Nanobody variants against a Bacillaceae pyridoxamine 5'-phosphate oxidase family protein

The target, a pyridoxamine 5'-phosphate oxidase family protein from Bacillaceae: MILDHTVVNFLQRTEPLFIHLAVSNVDRHPISVRGFGVKIDDGIDCLNIYILKAQTEKVLSYLSSGNGVVACLFTDGFSNESYQIKGKFINYKASTREDLEILTGYRKSSLILFPKMYAKFPLSTAICDVISYKAEEIFVQTPGPYAGSKYQKGDAINDS

The starting binder, a 123-residue nanobody: EVQLVESGGGLVKPGGSLRLSCAASGFTIGDYDMAWFRQAPGKEREFVSAIFYLGFAFYADSVKGRFTISRDNAKNSLYLQMNSLRAEDTAVYYCARFSKGGNLFSPSTYAYWGQGTLVTVSS

Modelled complex:
């Protein structure tokens, strides 16, 4: 299992959680888009990232022409604790009614820090799609001396 | 009733080409993500290629550059053009429809399959 309990807890309980999804084309030129929620299928190391529907075709075009690598940066909006989770694309789907709770929760937590921005930006299943990928590597990106280092599962000493 | 019927398999020499067809009925093929899988004797089914309803295609590394997936919405059919065939491409090839929410690359998440068509690559 790549996603241990420390990382799963960070992703599920951090509010607000800043999410950026990056993919590259055949020439290794990247694009990055904002994420608006994450759902974890833990037990299979699958991450489901909510992105704007308007950006889905471009993301899929890069994934299909590239090597299928997805990299997401996840940042705690208060502490700046950050993880980059890399892996391989496995599926895309439209958001459904089952996804509404995640999108609503993300908007509510983001309103805490950015009330003017999110007061006029409703997140809904009509404007979001889901990109799914299987986690393969985790890097610590928290600003400081360990930024960019590979996450080590035994390093959860601070949580115990 | 959803049905998928593959055709176009046969015996071909290494370096040769074949075009597989999959006729779909009971649904509109352009509304779904579709895939080809293959199964060699004594092995598990493995992913070959997929095409999303938006038209983007994905390939297993072993076939990339040699195989091309396509569809014809007017004929409600899926195709696999196989070029530069090798002995290791010998397998029964299956057409499959994604049922949403599954891993694109795992056969265990598919509920709808054709009967398969045999491709033999032999000198």
């Amino acid at each position: 299992m790549i996603l241990d309990h420390t990382v799963v807890n960070f992703l599920q309980r951090t509010e607000p959680l800043f999410i950026h999804l990056a993919v590259s084309n055949v020439d290794r030129h990247p694009i990055s888009v904002r994420g608006f929620g994450v759902k974890i299928d833990d037990g299979i190391d699958c991450l489901n990232i909510y992105i704007l529907k308007a950006q889905t075709e471009k993301v899929l075009s890069y994934l299909s022409s590239g090597n299928g690598v997805v990299a997401c940066l996840f940042t705690d909006g208060f502490s700046n604790e950050s993880y980059q989770i890399k892996g391989k694309f496995i599926n895309y789907k439209a958001s459904t009614r089952e996804d509404l709770e995640i999108l609503t929760g993300y908007r509510k937590s983001s309103l805490i820090l950015f009330p003017k921005m999110y007061a006029k930006f409703p997140l809904s299943t009509a404007i979001c799609d889901v990109i799914s990928y299987k986690a393969e590597e985790i890097f610590v990106q928290t600003p400081g001396p360990y930024a960019g280092s590979k996450y080590q599962k035994g390093d959860a000493i601070n949580d115990s | 009733e959803v049905q998928l019927v593959e055709s176009g398999g046969g015996l071909v020499k290494p370096g040769g080409s074949l075009r597989l067809s999959c006729a779909a009925s009971g649904f509109t093929i352009g509304d779904y993500d579709m895939a080809w899988f293959r199964q060699a004797p004594g092995k598990e089914r493995e992913f070959v290629s997929a095409i999303f309803y938006l038209g983007f295609a994905f390939y297993a590394d072993s076939v990339k550059g040699r195989f091309t997936i396509s569809r014809d919405n007017a004929k409600n059919s899926l195709y696999l053009q196989m070029n530069s065939l090798r002995a290791e491409d010998t397998a029964v090839y299956y057409c499959a429809r994604f049922s949403k929410g599954g891993n694109l690359f795992s056969p265990s998440t598919y509920a709808y399959w054709g009967q398969g068509t045999l491709v033999t690559v032999s000198s």

The site on the target combines a helical face (E57, L60, S61, L63, S64), a loop (G66, N67) and a strand running from F89 to K93. At the start, the binder's CDR2 lies across the helical face and reaches target F89 and Y92, while its CDR3 meets the strand. Numbering is sequential along each chain and follows no antibody scheme. All structures and binding effects here are computed, not measured.

The first candidate makes two replacements in CDR3, F98→R/G101→S. F98 has no stable contact with the target, and G101 only grazes target N91. Predicted affinity rises, and this becomes the baseline, the best design so far and the parent of the next candidate. Both new residues hydrogen-bond to N91, whose amide probably benefits from polar partners, though the two contributions cannot be separated here.

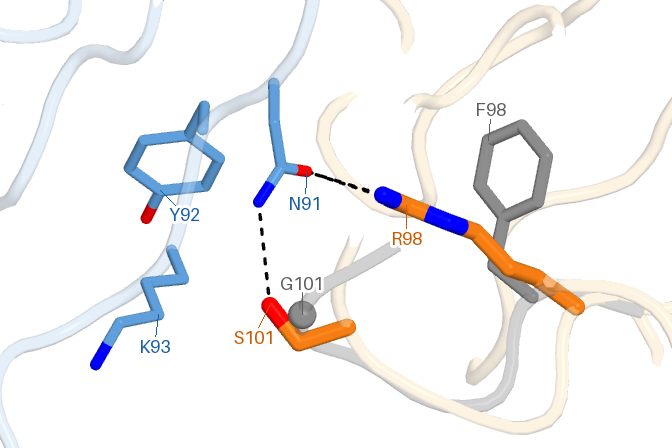
F98→R/G101→S beside target N91, Y92 and K93, with old side chains gray, new ones orange and target residues blue. The close-ups each come from a single predicted structure, whose polar contacts are dashed; some don't hold up in repeat predictions, and the text doesn't count them.

F56→Y adds a hydroxyl to the CDR2 ring that rests on target E57, L60, S61 and S64. This is predicted to weaken binding, so F56 stays. The tyrosine loses the E57 contact, perhaps because the ring must shift to accommodate its polar tip.

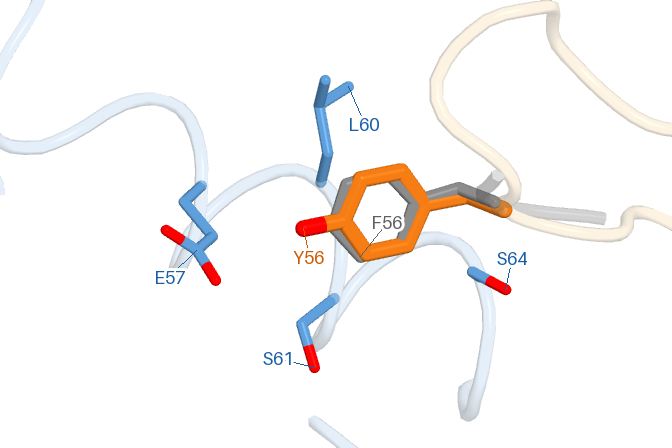
F56→Y against target E57, L60, S61 and S64.

R98→T shortens the CDR3 side chain that hydrogen-bonds to target N91. The predicted loss is large, and R98 is kept. The variant cannot be placed reliably on the target, but a reasonable inference is that threonine lacks the reach to stand in for arginine.

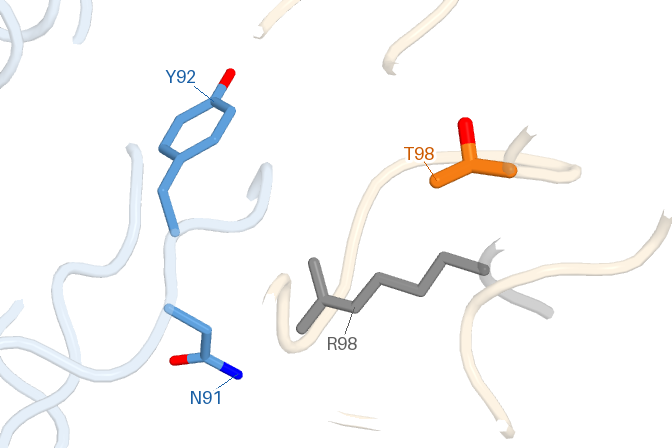
R98→T near target N91 and Y92.

G102→E puts an acidic side chain on a CDR3 glycine that only brushes target I90 and N91. The result is a predicted gain, and E102 joins the baseline. Its backbone hydrogen-bonds to N91, as does that of binder S101, which also settles against target K93. The carboxylate has no evident partner, so the benefit may come from restraining a flexible loop.

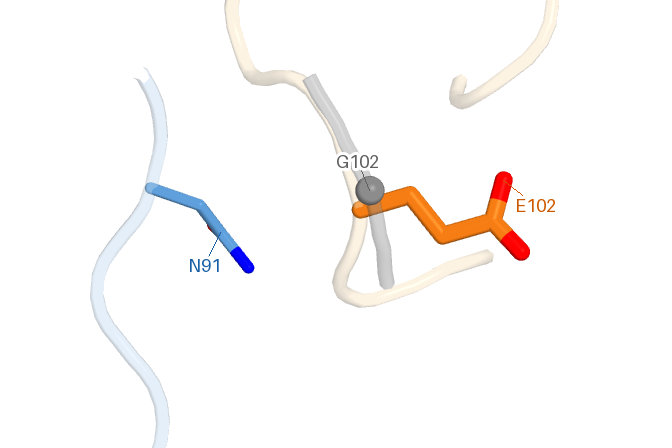
G102→E beside target N91.

F52→L/Y53→R/N103→S changes both loops. In CDR2, F52 touches target F89 and Y92, and Y53 both leans on and hydrogen-bonds to Y92; in CDR3, N103 rests on target I90. Together they are predicted to strengthen binding, and all three are carried forward. L52 contacts target L60 and Y92, R53 hardly reaches Y92, and S103 hydrogen-bonds to the I90 backbone. Binder D33 now meets Y92 through packing and a hydrogen bond, and binder R98 bonds to its backbone. This reorganization around Y92 may explain the gain, but no single replacement can claim it.

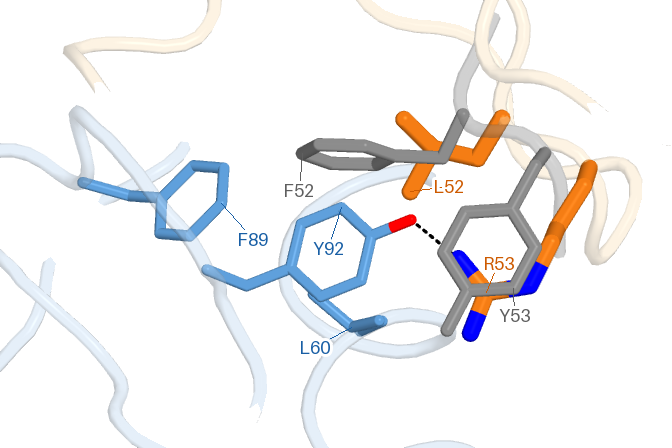
F52→L/Y53→R among target L60, F89 and Y92.

S103→I exchanges the serine bonded to the backbone of target I90 for a branched hydrocarbon. Predicted affinity is essentially unchanged, and the baseline keeps serine. I103 lies against I90, while binder R98 loses its bond to the target Y92 backbone. Nonpolar contact plausibly offsets the missing hydrogen bonds.

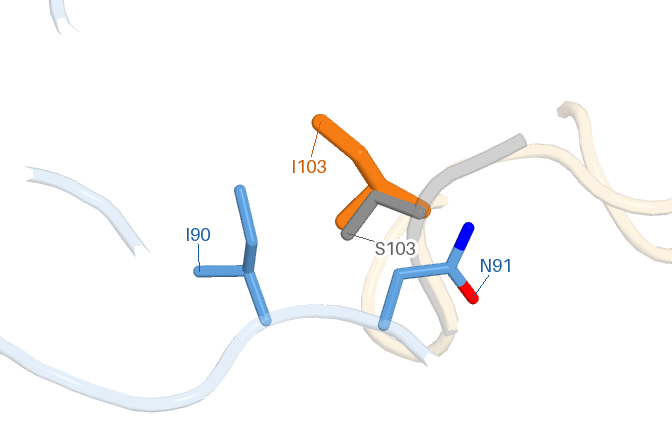
S103→I beside target I90 and N91.

The next candidate is L52→I/S101→P/S103→N. L52 touches target L60 and Y92, S101 contacts target K93 and bonds through its backbone to target N91, and S103 bonds to target I90. Predicted binding holds about level, so the baseline stands. Proline preserves both contacts of S101, suggesting that the hydroxyl there is dispensable. I52 keeps only Y92, N103 merely skims the strand, and binder R98, E102 and L104 each lose a hydrogen bond. The contacts do not explain why this costs so little.

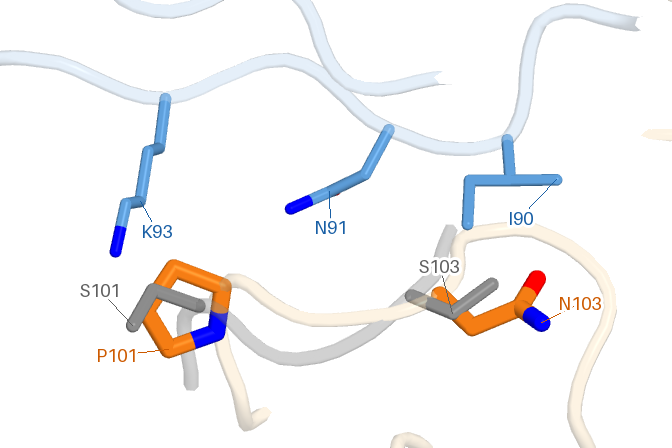
S101→P/S103→N along target I90, N91 and K93.

L54→R/S103→I alters a CDR2 leucine that just reaches target L60, along with the serine bonded to target I90. Predicted affinity falls, and neither replacement is kept. I103 again rests on I90, while R54 contacts target T56 and forms a salt bridge with target D129. Since S103→I alone is neutral, arginine is the likelier cause. Its salt bridge may not repay the cost of desolvating and ordering a long, charged side chain.

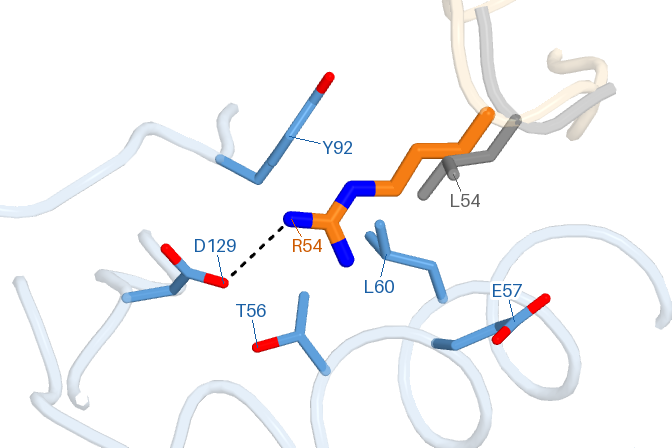
L54→R with target T56, E57, L60, Y92 and D129.

R53→M/L54→I/F56→T reworks CDR2, where R53 and L54 lightly touch target Y92 and L60, respectively, and F56 covers the helical face. The combination brings a predicted loss and is set aside. I54 gains packing against L60 and Y92, but M53 finds no lasting partner, T56 reaches only L60, and binder D33 and R98 let go of Y92. Losing the broad aromatic ring is one plausible cause, though it is not isolated.

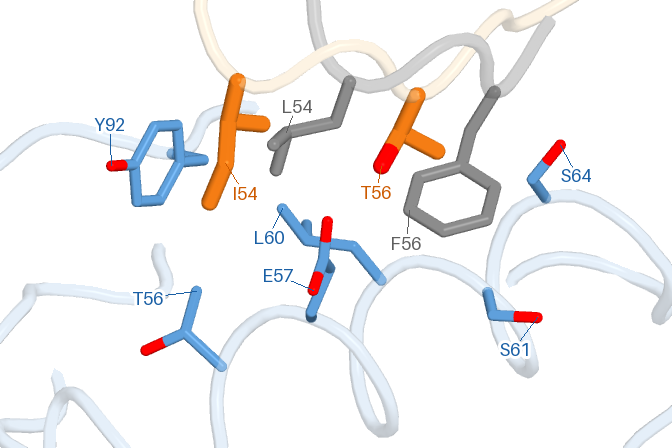
L54→I/F56→T facing target T56, E57, L60, S61, S64 and Y92.

R53→I changes only the arginine at the fringe of target Y92. Binding is predicted to weaken, leaving the baseline as it is. I53 makes no persistent contact, and binder D33 no longer packs against Y92. A short, β-branched side chain may support this corner of the interface less well.

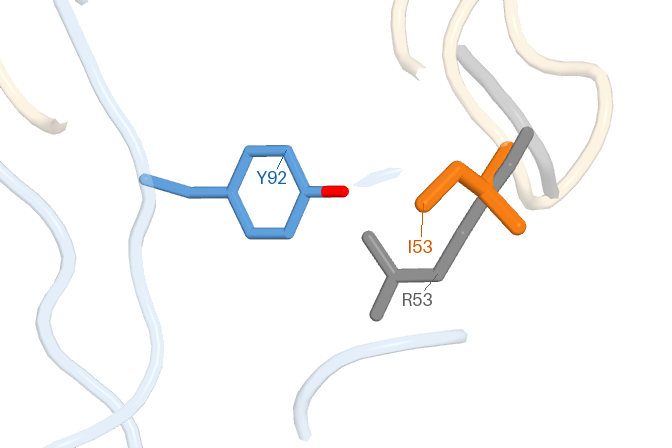
R53→I near target Y92.

In CDR1, D33→M replaces the aspartate that hydrogen-bonds to and lies against target Y92. Predicted affinity falls sharply, so D33 remains. No dependable pose emerges for this candidate. Methionine is longer and a poor hydrogen-bond acceptor, so it probably cannot reproduce the compact polar contact.

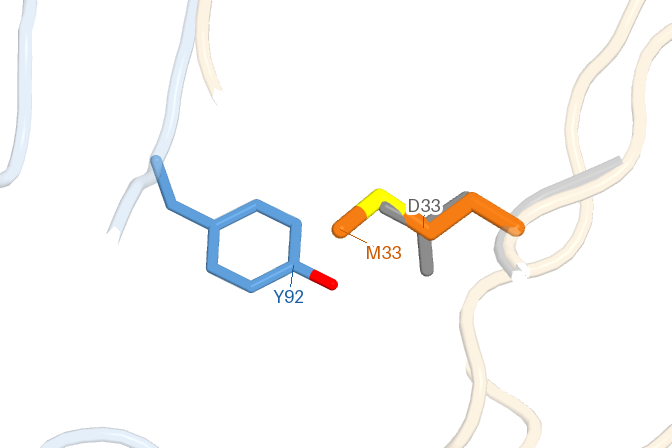
D33→M beside target Y92, with the variant laid onto the earlier design's pose.

R98→K/S103→E changes two CDR3 links to the target strand: R98 bonds to N91 and the Y92 backbone, and S103 to the I90 backbone. A large predicted loss follows, and both are dropped. K98 retains only the N91 bond, E103 simply rests on I90, and binder D33 loses its hold on Y92. Lysine may be unable to bridge partners as arginine's guanidinium does, although a new negative charge beside binder E102 could also contribute.

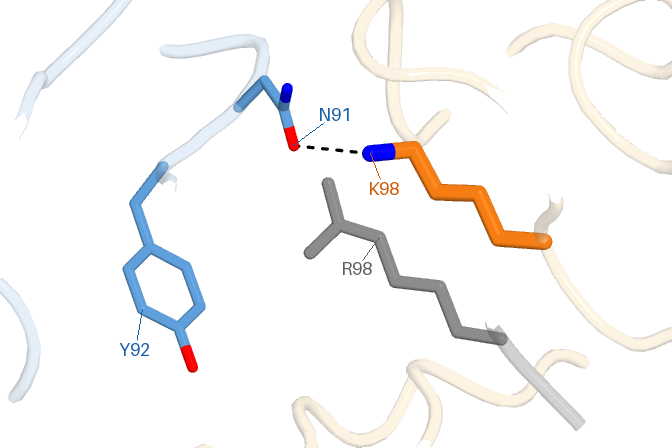
R98→K next to target N91 and Y92.

L104→P acts where the CDR3 backbone pairs with that of target I90 and also bonds to target N91. It is predicted to weaken binding greatly, and leucine stays. The modelled complex is too uncertain to assign contacts. Proline has no amide hydrogen and restricts backbone geometry, either of which could disrupt pairing with the strand.

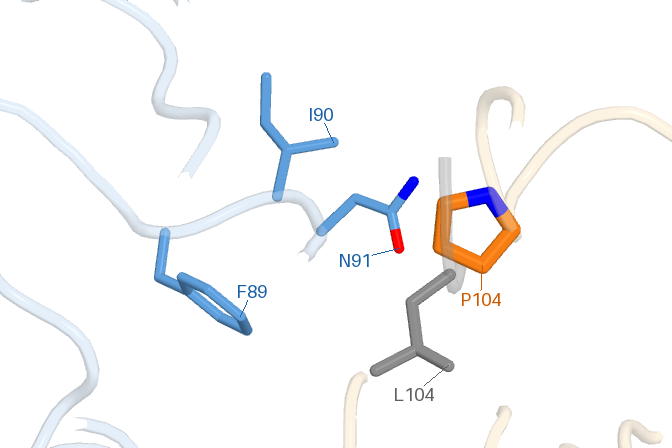
L104→P alongside target F89, I90 and N91.

L52→I/R53→Y changes the leucine on target L60 and Y92 and returns the arginine grazing Y92 to the starting tyrosine. Predicted affinity rises, making this the baseline. I52 keeps both contacts, Y53 lies against Y92, and binder L54 now touches target E57. Aromatic packing is an attractive explanation, though neither replacement is tested alone.

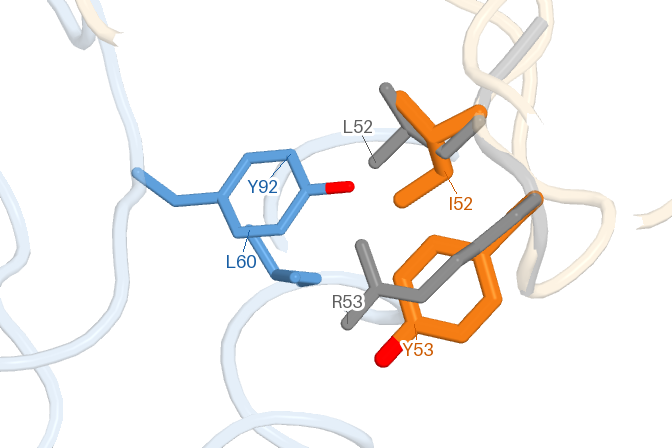
L52→I/R53→Y against target L60 and Y92.

I52→N puts a polar amide in place of the side chain contacting target L60 and Y92. The predicted loss is large, and I52 is retained. N52 has no steady partner, the binder shifts its pose, and binder D33 loses its packing on Y92. This patch appears to need a nonpolar partner, which phenylalanine, leucine and isoleucine all supply.

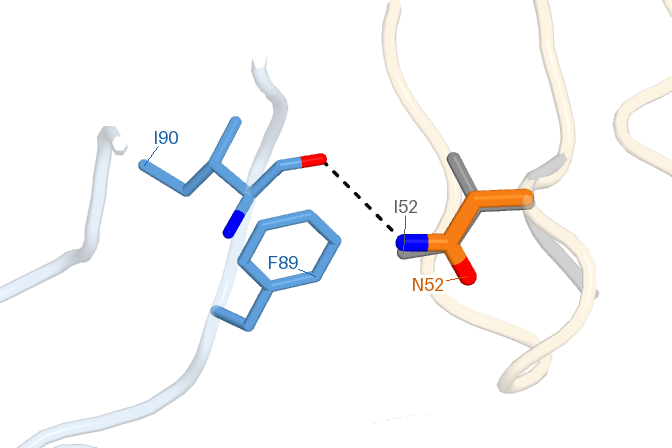
I52→N with target F89 and I90, showing the old binder laid onto the new pose.

The best design overall is the L52→I/R53→Y candidate. It differs from the start by F52→I/F98→R/G101→S/G102→E/N103→S, with a large predicted gain in affinity and a confidently modelled interface.

Its sequence: EVQLVESGGGLVKPGGSLRLSCAASGFTIGDYDMAWFRQAPGKEREFVSAIIYLGFAFYADSVKGRFTISRDNAKNSLYLQMNSLRAEDTAVYYCARRSKSESLFSPSTYAYWGQGTLVTVSS

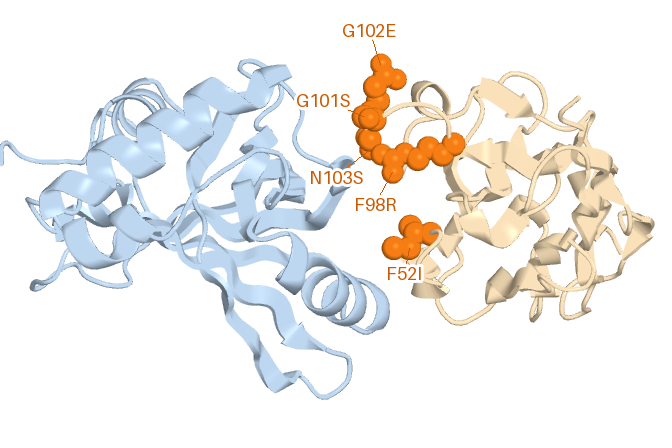
The whole final complex, with the target pale blue, the binder pale orange and side chains that differ from the start as orange spheres.

Against this target, the predictions favor nonpolar packing over the helical face combined with hydrogen bonds along the strand. In the binder's CDR2, that means a hydrophobic residue at 52 against target L60 and Y92, phenylalanine at 56 across the helix, and probably tyrosine at 53. Binder D33 supplies a short polar partner for target Y92, and binder R98 a long hydrogen-bond donor for target N91. Binder residues 101 to 104 hold the strand largely through their backbone, with glutamate preferred to glycine at 102 and either serine or isoleucine accepted at 103. Binder F58 and F105 cover target F89, while binder A57 and K64 bond to target S64 and G66, respectively, though these positions are untested.

The predictions disfavor asparagine at binder position 52, isoleucine at 53, tyrosine at 56, methionine at 33, a shorter side chain at 98 and proline at 104. They also suggest avoiding arginine at 54, even though it offers a salt bridge.